Client: The target is UPF0435 protein BLi00816/BL03111 from Bacillus licheniformis: MSDQKTAELNKMIEEISQKLNMLNIGVIKAEDFSNEKLEDLEYLHQMVMKKKSFSPSEMQAIAEELAALRK

The starting antibody Fv, numbered sequentially along its heavy (HC) and light (LC) chains, is: VH: EVQLVESGAEVKKPGSSVKVSCKASGDVFFILRISWVRQAPGQGLEWMGGIRTLSDKANYAQKFQGRVTITADESTSTAYMELSSLRSEDTAVYYCARKGFYFEENEIIIPVFLVWGQGTTVTVSS VL: QSALTQPASVSGSLGQSVTISCTGSSSDIVDGELVSWYQQHPGKAPNLMIYDTNRSSGVSNRFSGSKSGNTASLTISGLQAEDEADYYCSSGDFNVWVVFGGGTKLTVL

In silico complex, binder last:
Amino acid sequence: MSDQKTAELNKMIEEISQKLNMLNIGVIKAEDFSNEKLEDLEYLHQMVMKKKSFSPSEMQAIAEELAALRK
Amino acid sequence: EVQLVESGAEVKKPGSSVKVSCKASGDVFFILRISWVRQAPGQGLEWMGGIRTLSDKANYAQKFQGRVTITADESTSTAYMELSSLRSEDTAVYYCARKGFYFEENEIIIPVFLVWGQGTTVTVSS
Amino acid sequence: QSALTQPASVSGSLGQSVTISCTGSSSDIVDGELVSWYQQHPGKAPNLMIYDTNRSSGVSNRFSGSKSGNTASLTISGLQAEDEADYYCSSGDFNVWVVFGGGTKLTVL
């Protein structure tokens, strides 16, 4: 994975974290994701950024999936 | 909290197929993990398979491989389980359930079924 | 495929305690694998009670989970009539498979 791609993915992770007011998400890095999970991360980012706001339970569900993608 | 509502009871003949739906509330269907678990009368819980809607990838228990198909329709926030070549022993209540995770300090630790549908009774009889 | 073994039934008197065991084969409950417990009343969907050794939200502190070696245990103290139900242990990985124990019917005497 190129340095430019890594920076783009880390920015996506940061944007998700900021939108969901998540603590501890900052330990999740692009290098934690296998190549087959990168499309899922990009789609998650797209869908999260598309919606204006989420309920607390919806935020929790998104956070769970983001963390689960690392494997 | 996300809720799951399943389709109504079905009566089927041996050799036919059944397709049960599971509709999720809210706007997060696209990231849900939906499993299907059945329970024959007087019996225990049996995991059949599940789907990860984000990637549209399904996985199946070996016992059901080739007879079960699990799909998701994002536009209607609905997951489906279709079981073919029905036999009398397929008579059961079919649950959909959302697989979730509990966090502990910066890591996913514990997968669980957080939310269950009300169950769909499928009766297979001549 | 690995199995989780539970006793078929247990019983206890009102106000007493009961413990339900869940024993895996050599690979189901190993270090790092976690067991969850579900309660099911007749005609209803299962309900999450315990994940690993923690109570799910809203679950009474009369319910506790523990583990040792290849065995997880659910203990219910101060038994009440409403505790009469079926109880299932479960284990699985993050992405793919899940297995349930055979279930334990709790009778409150």

Consultant: Every structure and outcome here is a computed prediction, with no laboratory measurement behind it.

Client: What does HC Ile31→Lys + Arg33→Asn do?

Consultant: HC Ile31 rests against target Ala61, Ile62 and Glu65, and HC Arg33 forms a salt bridge with that glutamate. The mutant is predicted to be strongly deleterious, with no reliable pose. Burying a charge and removing a salt bridge could both contribute.

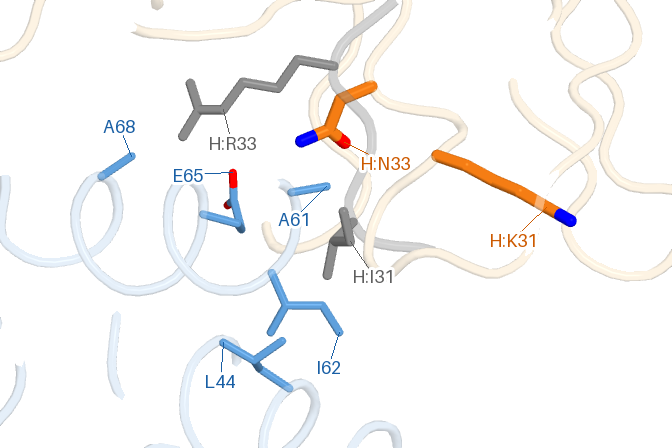
HC Ile31→Lys + Arg33→Asn overlaid on the earlier pose, with old side chains gray, new ones orange, and target residues including Ala61, Ile62 and Glu65 blue. Each close-up shows one of several predicted models, with close polar atoms joined by dashes; the description keeps to bonds found in a majority of the models.

Client: And HC Phe103→Tyr + Ile108→Tyr?

Consultant: HC Phe103 grazes target Glu64 and Ala67, while HC Ile108 has no stable contact. The predicted effect is neutral. HC Tyr103 lies against target Arg70 and hydrogen-bonds to it, without evident gain, and HC Tyr108 finds no partner.

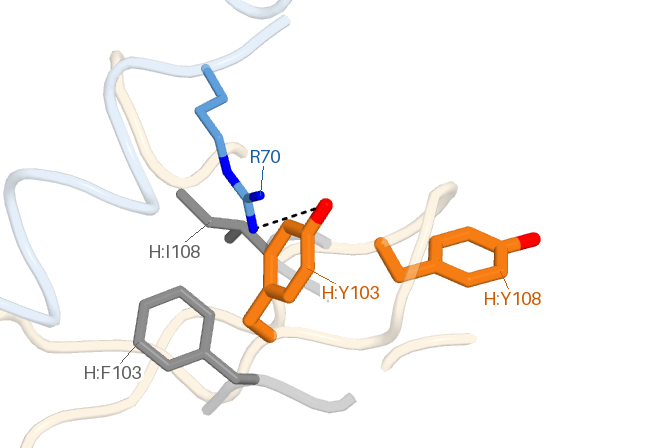
HC Phe103→Tyr + Ile108→Tyr near target Arg70, with the old binder overlaid on the new pose.

Client: What about HC Phe101→Leu + Asn106→Gln?

Consultant: HC Phe101 touches target Glu64 and Ala68, and HC Asn106 brushes target Arg70. This is predicted to be neutral, so the parent sequence stays. HC Leu101 keeps only the Glu64 contact, and HC Gln106 has none. A smaller hydrophobic side chain seems adequate at HC 101.

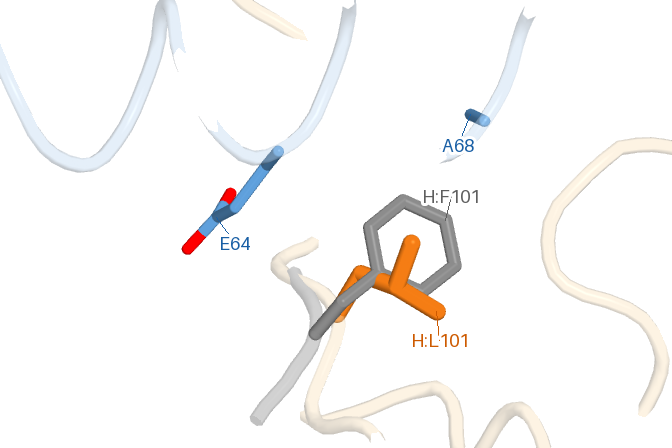
HC Phe101→Leu beside target Glu64 and Ala68.

Client: How does HC Phe30→Tyr + Ile31→Val fare?

Consultant: HC Phe30 sits against target Leu44 and Met47, and HC Ile31 against target Ala61, Ile62 and Glu65. The pair is predicted to be strongly beneficial and becomes the parent sequence. HC Tyr30 meets target Met47, Lys51 and Glu58, hydrogen-bonding to the last, while HC Val31 keeps isoleucine's partners. Tyrosine's ring and hydroxyl plausibly suit this partly greasy, partly charged patch, though neither swap is tested alone.

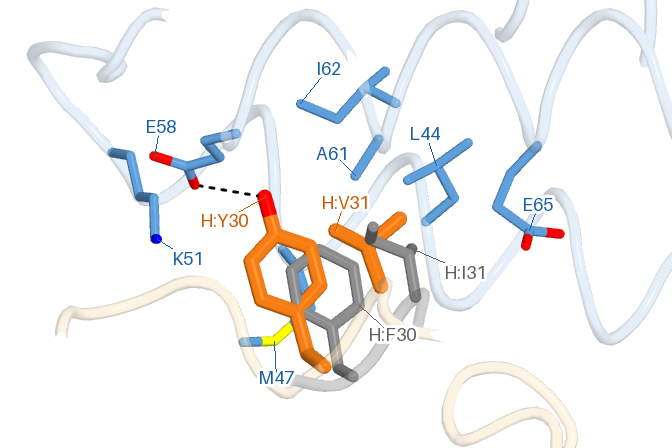
HC Phe30→Tyr + Ile31→Val among target Met47, Lys51, Glu58, Ala61 and Ile62.

Client: What happens with HC Tyr30→Ile + Leu114→Ile?

Consultant: HC Tyr30 has those three partners, and HC Leu114 skims target Gln60 and Glu64. The prediction is strongly deleterious. HC Ile30 touches target Tyr43 and Met47, and HC Ile114 still skims Glu64. Losing the ring and its hydrogen bond probably outweighs new contacts between HC Glu1 and target Ser57.

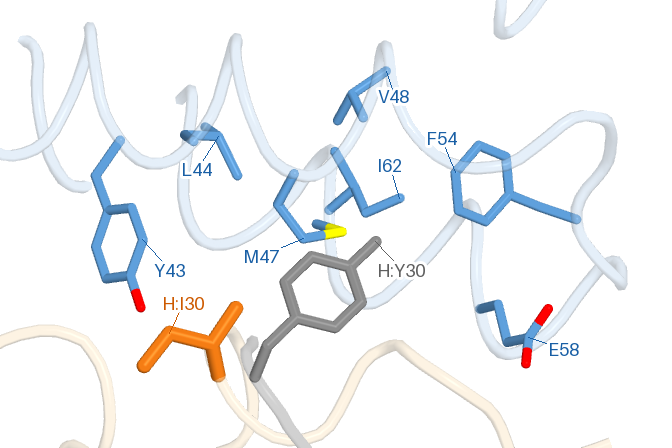
HC Tyr30→Ile near target Tyr43, Met47 and Glu58.

Client: And HC Asp27→Glu + Tyr30→Asp?

Consultant: HC Asp27 holds target Lys51 through a salt bridge and a backbone hydrogen bond, and HC Tyr30 bonds to target Glu58. The swaps are predicted to be strongly deleterious, leaving no trustworthy pose. An acid replacing the ring may both lose packing and repel Glu58.

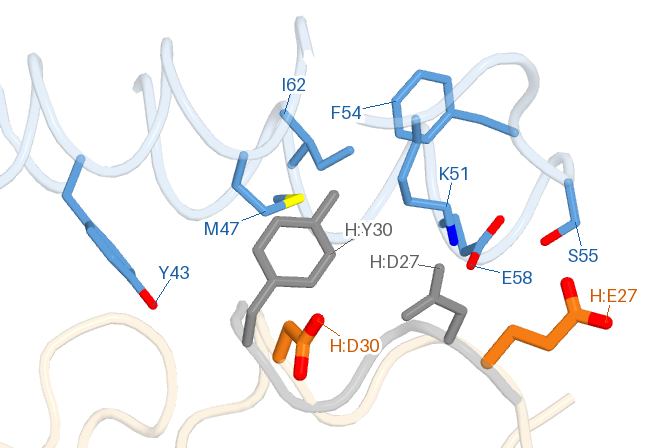
HC Asp27→Glu + Tyr30→Asp near target Met47, Lys51 and Glu58.

Client: What of HC Asp27→Arg + Arg52→Gly?

Consultant: HC Asp27 pairs with target Lys51, and HC Arg52 with target Asp40 and Glu65. This mutant is predicted to be strongly deleterious and cannot be placed with confidence. Reversing one charge and deleting another likely spoils the electrostatic match.

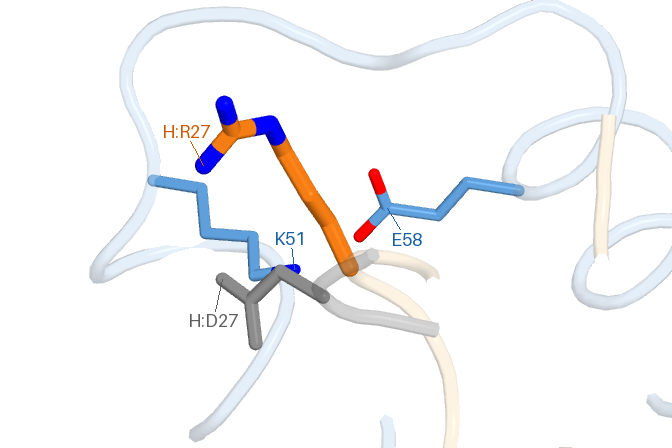
HC Asp27→Arg overlaid on the earlier pose, near target Lys51 and Glu58.

Client: How about HC Val31→Ile + Glu107→Gly?

Consultant: HC Val31 nestles against target Ala61, Ile62 and Glu65, and HC Glu107 forms a salt bridge with target Arg70. A strongly deleterious effect is predicted. HC Ile31 keeps the same partners, but the Arg70 bridge disappears and HC Asp27 releases target Lys51. Extra bulk, the lost charge or a floppier loop could be responsible.

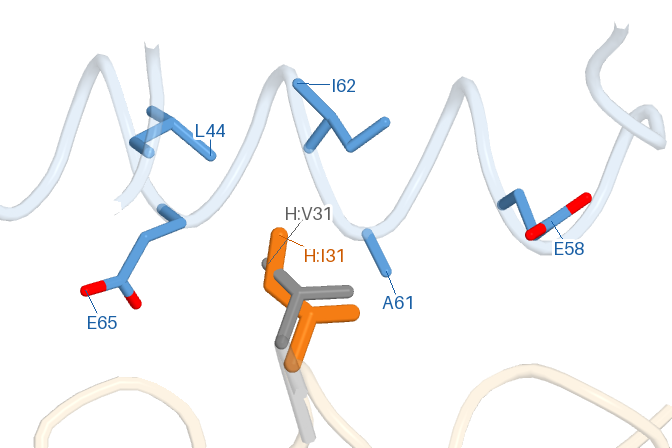
HC Val31→Ile beside target Ala61, Ile62 and Glu65.

Client: And HC Tyr30→Ile + Arg98→Leu?

Consultant: HC Tyr30 bonds to target Glu58, and HC Arg98 pairs with target Glu64. The combination is predicted to be strongly deleterious, and no dependable pose emerges. Neither replacement can hydrogen-bond to a glutamate through its side chain, which may explain the loss.

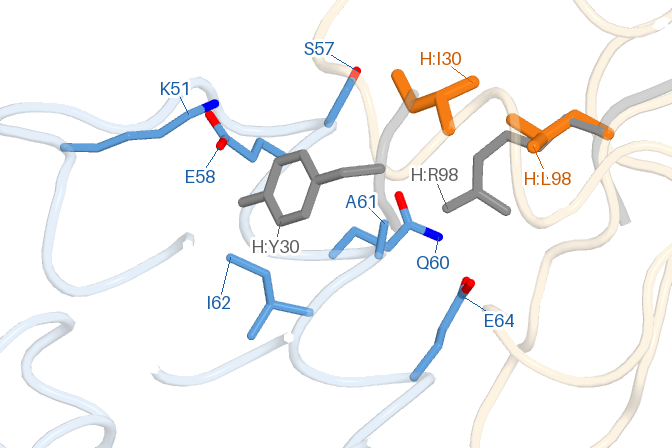
HC Tyr30→Ile + Arg98→Leu overlaid on the earlier pose, near target Lys51, Glu58 and Glu64.

Client: What does HC Gly100→Arg + Pro111→Ala do?

Consultant: HC Gly100 scarcely reaches target Glu64, and HC Pro111 has no lasting contact. The mutant is predicted to be beneficial, and both swaps join the parent sequence. HC Arg100 lies along Glu64 and forms a salt bridge, the likeliest source of the gain, although HC Ala111 could reshape the loop without touching the target. Meanwhile, HC Asp27 trades target Lys51 for Ser55 and Ser57, and HC Arg52 loses target Glu65.

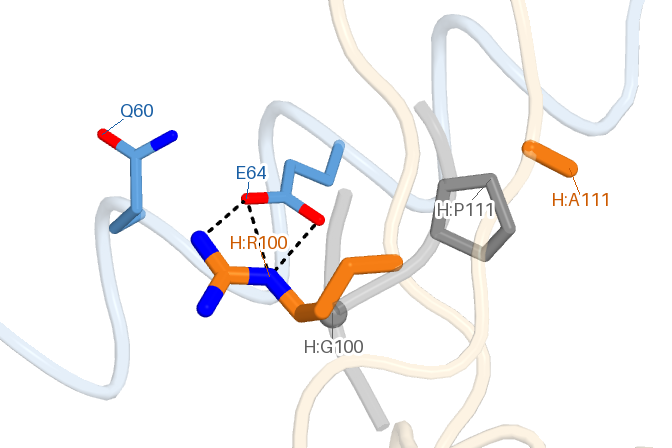
HC Gly100→Arg + Pro111→Ala with target Gln60 and Glu64.

Client: What about HC Arg52→Ala + LC Leu34→Arg?

Consultant: HC Arg52 bridges to target Asp40 and leans on target Lys37 despite their like charges, while LC Leu34 has no steady partner. The result is predicted to be strongly deleterious. Neither new residue engages the target. The missing bridge is a plausible cause, though an indirect LC effect remains possible.

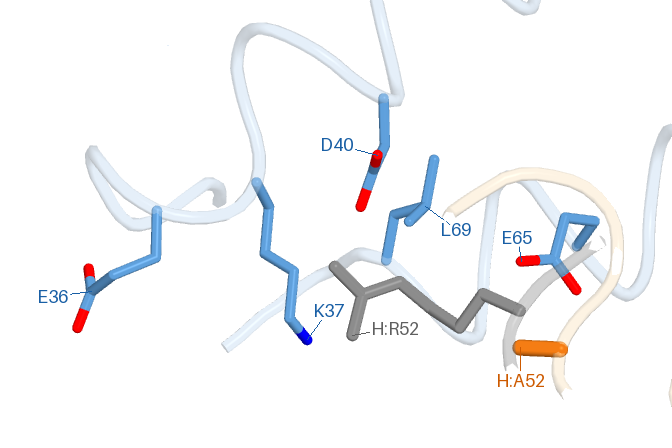
HC Arg52→Ala near target Lys37, Asp40 and Glu65.

Client: And HC Phe101→Gln + Ile109→Trp?

Consultant: HC Phe101 covers target Ala68, and HC Ile109 makes no persistent contact. This is predicted to be deleterious. HC Gln101 still touches Ala68 and HC Trp109 reaches target Ala67, but a polar amide may suit this nonpolar patch less well than a ring.

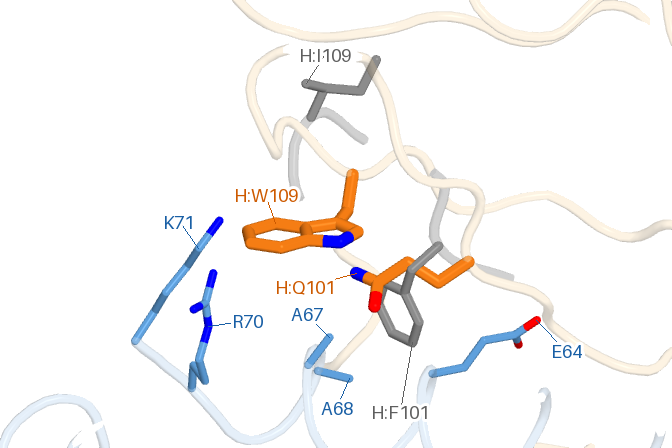
HC Phe101→Gln + Ile109→Trp near target Ala67 and Ala68.

Client: How does HC Phe101→Gln + Phe103→Leu compare with the parent sequence?

Consultant: HC Phe101 rests on target Ala68, and HC Phe103 on target Glu64 and Ala67. Replacing both is predicted to be strongly deleterious. HC Gln101 makes backbone hydrogen bonds with Glu64, while HC Leu103 only grazes target Gln60. Those bonds apparently cannot replace the packing of two rings.

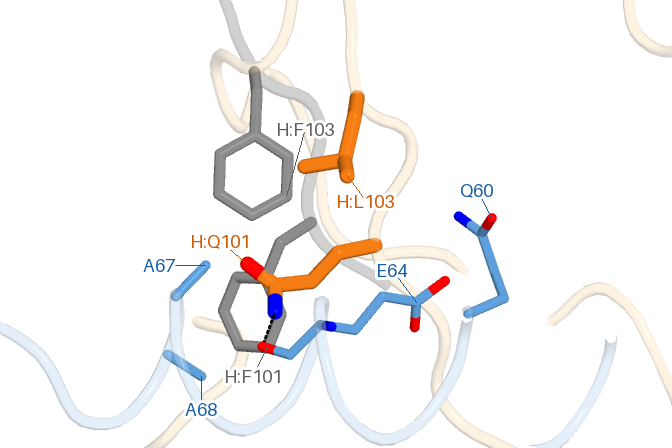
HC Phe101→Gln + Phe103→Leu with target Gln60, Glu64, Ala67 and Ala68.

Client: What of HC Ser55→Arg + Phe101→Gln?

Consultant: HC Ser55 hydrogen-bonds to target Asp40 and touches target Tyr43, while HC Phe101 covers target Ala68. The predicted effect is deleterious. HC Arg55 gains salt bridges to target Glu39 and Asp40, and HC Gln101 a backbone bond to target Glu64. Every mutant carrying this glutamine loses ground, making it the common suspect.

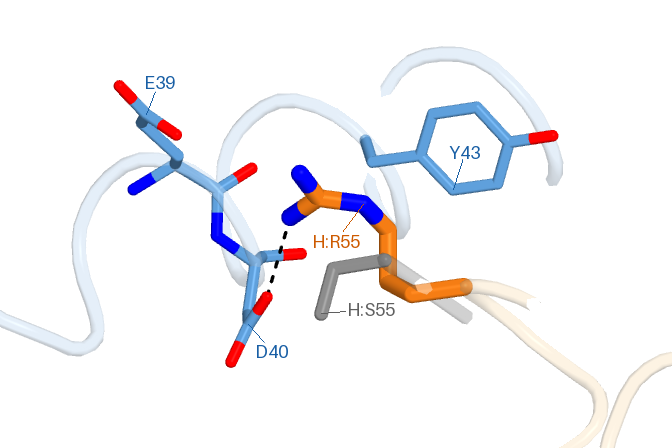
HC Ser55→Arg beside target Glu39, Asp40 and Tyr43.

Client: And LC Phe94→Leu + Asn95→Gly?

Consultant: LC Phe94 touches target Ala68, and LC Asn95 hydrogen-bonds to the backbone of target Ala68 and Arg70. The pair is predicted to be deleterious. Neither replacement holds a contact, suggesting that the smaller residues cannot reach the end of this helix.

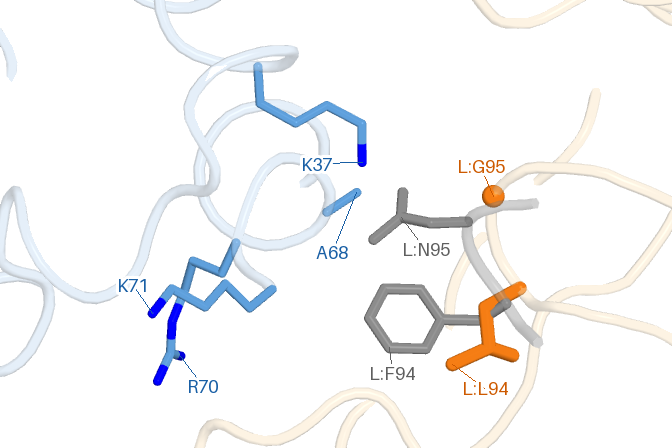
LC Phe94→Leu + Asn95→Gly near target Ala68 and Arg70.

Client: What happens with HC Ala58→Thr + Ile109→Trp?

Consultant: Neither original residue steadily contacts the target. The mutant is predicted to be neutral and is not kept. The replacements make no stable contact either. Tolerance of tryptophan here hints that HC Gln101 causes the loss when those two are paired.

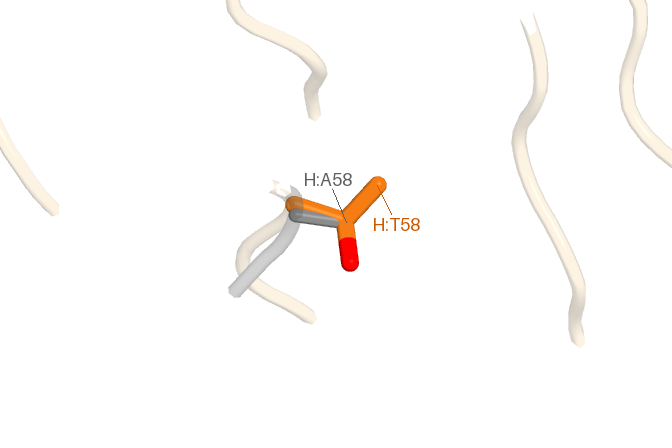
HC Ala58→Thr, with no target residue close enough to draw.

Client: Which design comes out best overall?

Consultant: The one carrying HC Phe30→Tyr + Ile31→Val + Gly100→Arg + Pro111→Ala is predicted to be far better than the start, with moderate confidence in its interface: VH: EVQLVESGAEVKKPGSSVKVSCKASGDVFYVLRISWVRQAPGQGLEWMGGIRTLSDKANYAQKFQGRVTITADESTSTAYMELSSLRSEDTAVYYCARKRFYFEENEIIIAVFLVWGQGTTVTVSS VL: QSALTQPASVSGSLGQSVTISCTGSSSDIVDGELVSWYQQHPGKAPNLMIYDTNRSSGVSNRFSGSKSGNTASLTISGLQAEDEADYYCSSGDFNVWVVFGGGTKLTVL

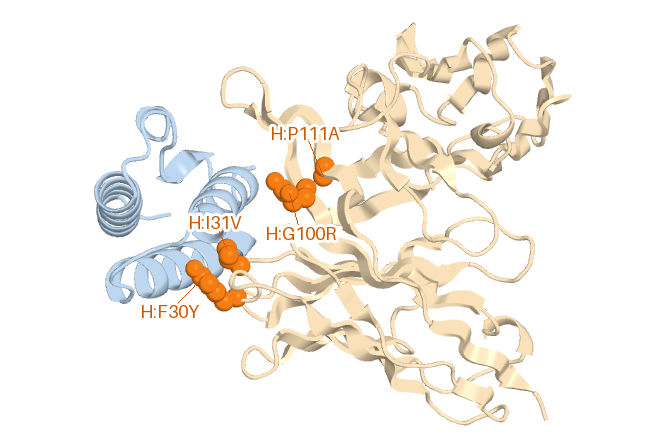
The whole final complex, with the target pale blue, the binder pale orange and side chains changed from the start as orange spheres.

Client: So what does this target want from a binder?

Consultant: The predictions favor positive charges facing its acidic helices: HC Arg33 at target Glu65, HC Arg52 at target Asp40 and HC Arg100 at target Glu64. They favor tyrosine at HC 30, spanning target Met47 and Glu58, beside a compact hydrophobic residue at HC 31. Nonpolar side chains at HC 101, HC 103 and LC 94 cover target Ala67 and Ala68, while LC Asn95 bonds to the nearby backbone.

Because the swaps come in pairs, individual roles remain inferences. Still, the predictions argue against losing the ring at HC 30, putting lysine at HC 31 or glutamine at HC 101, removing the interface arginines, or trimming LC 94 and 95 together.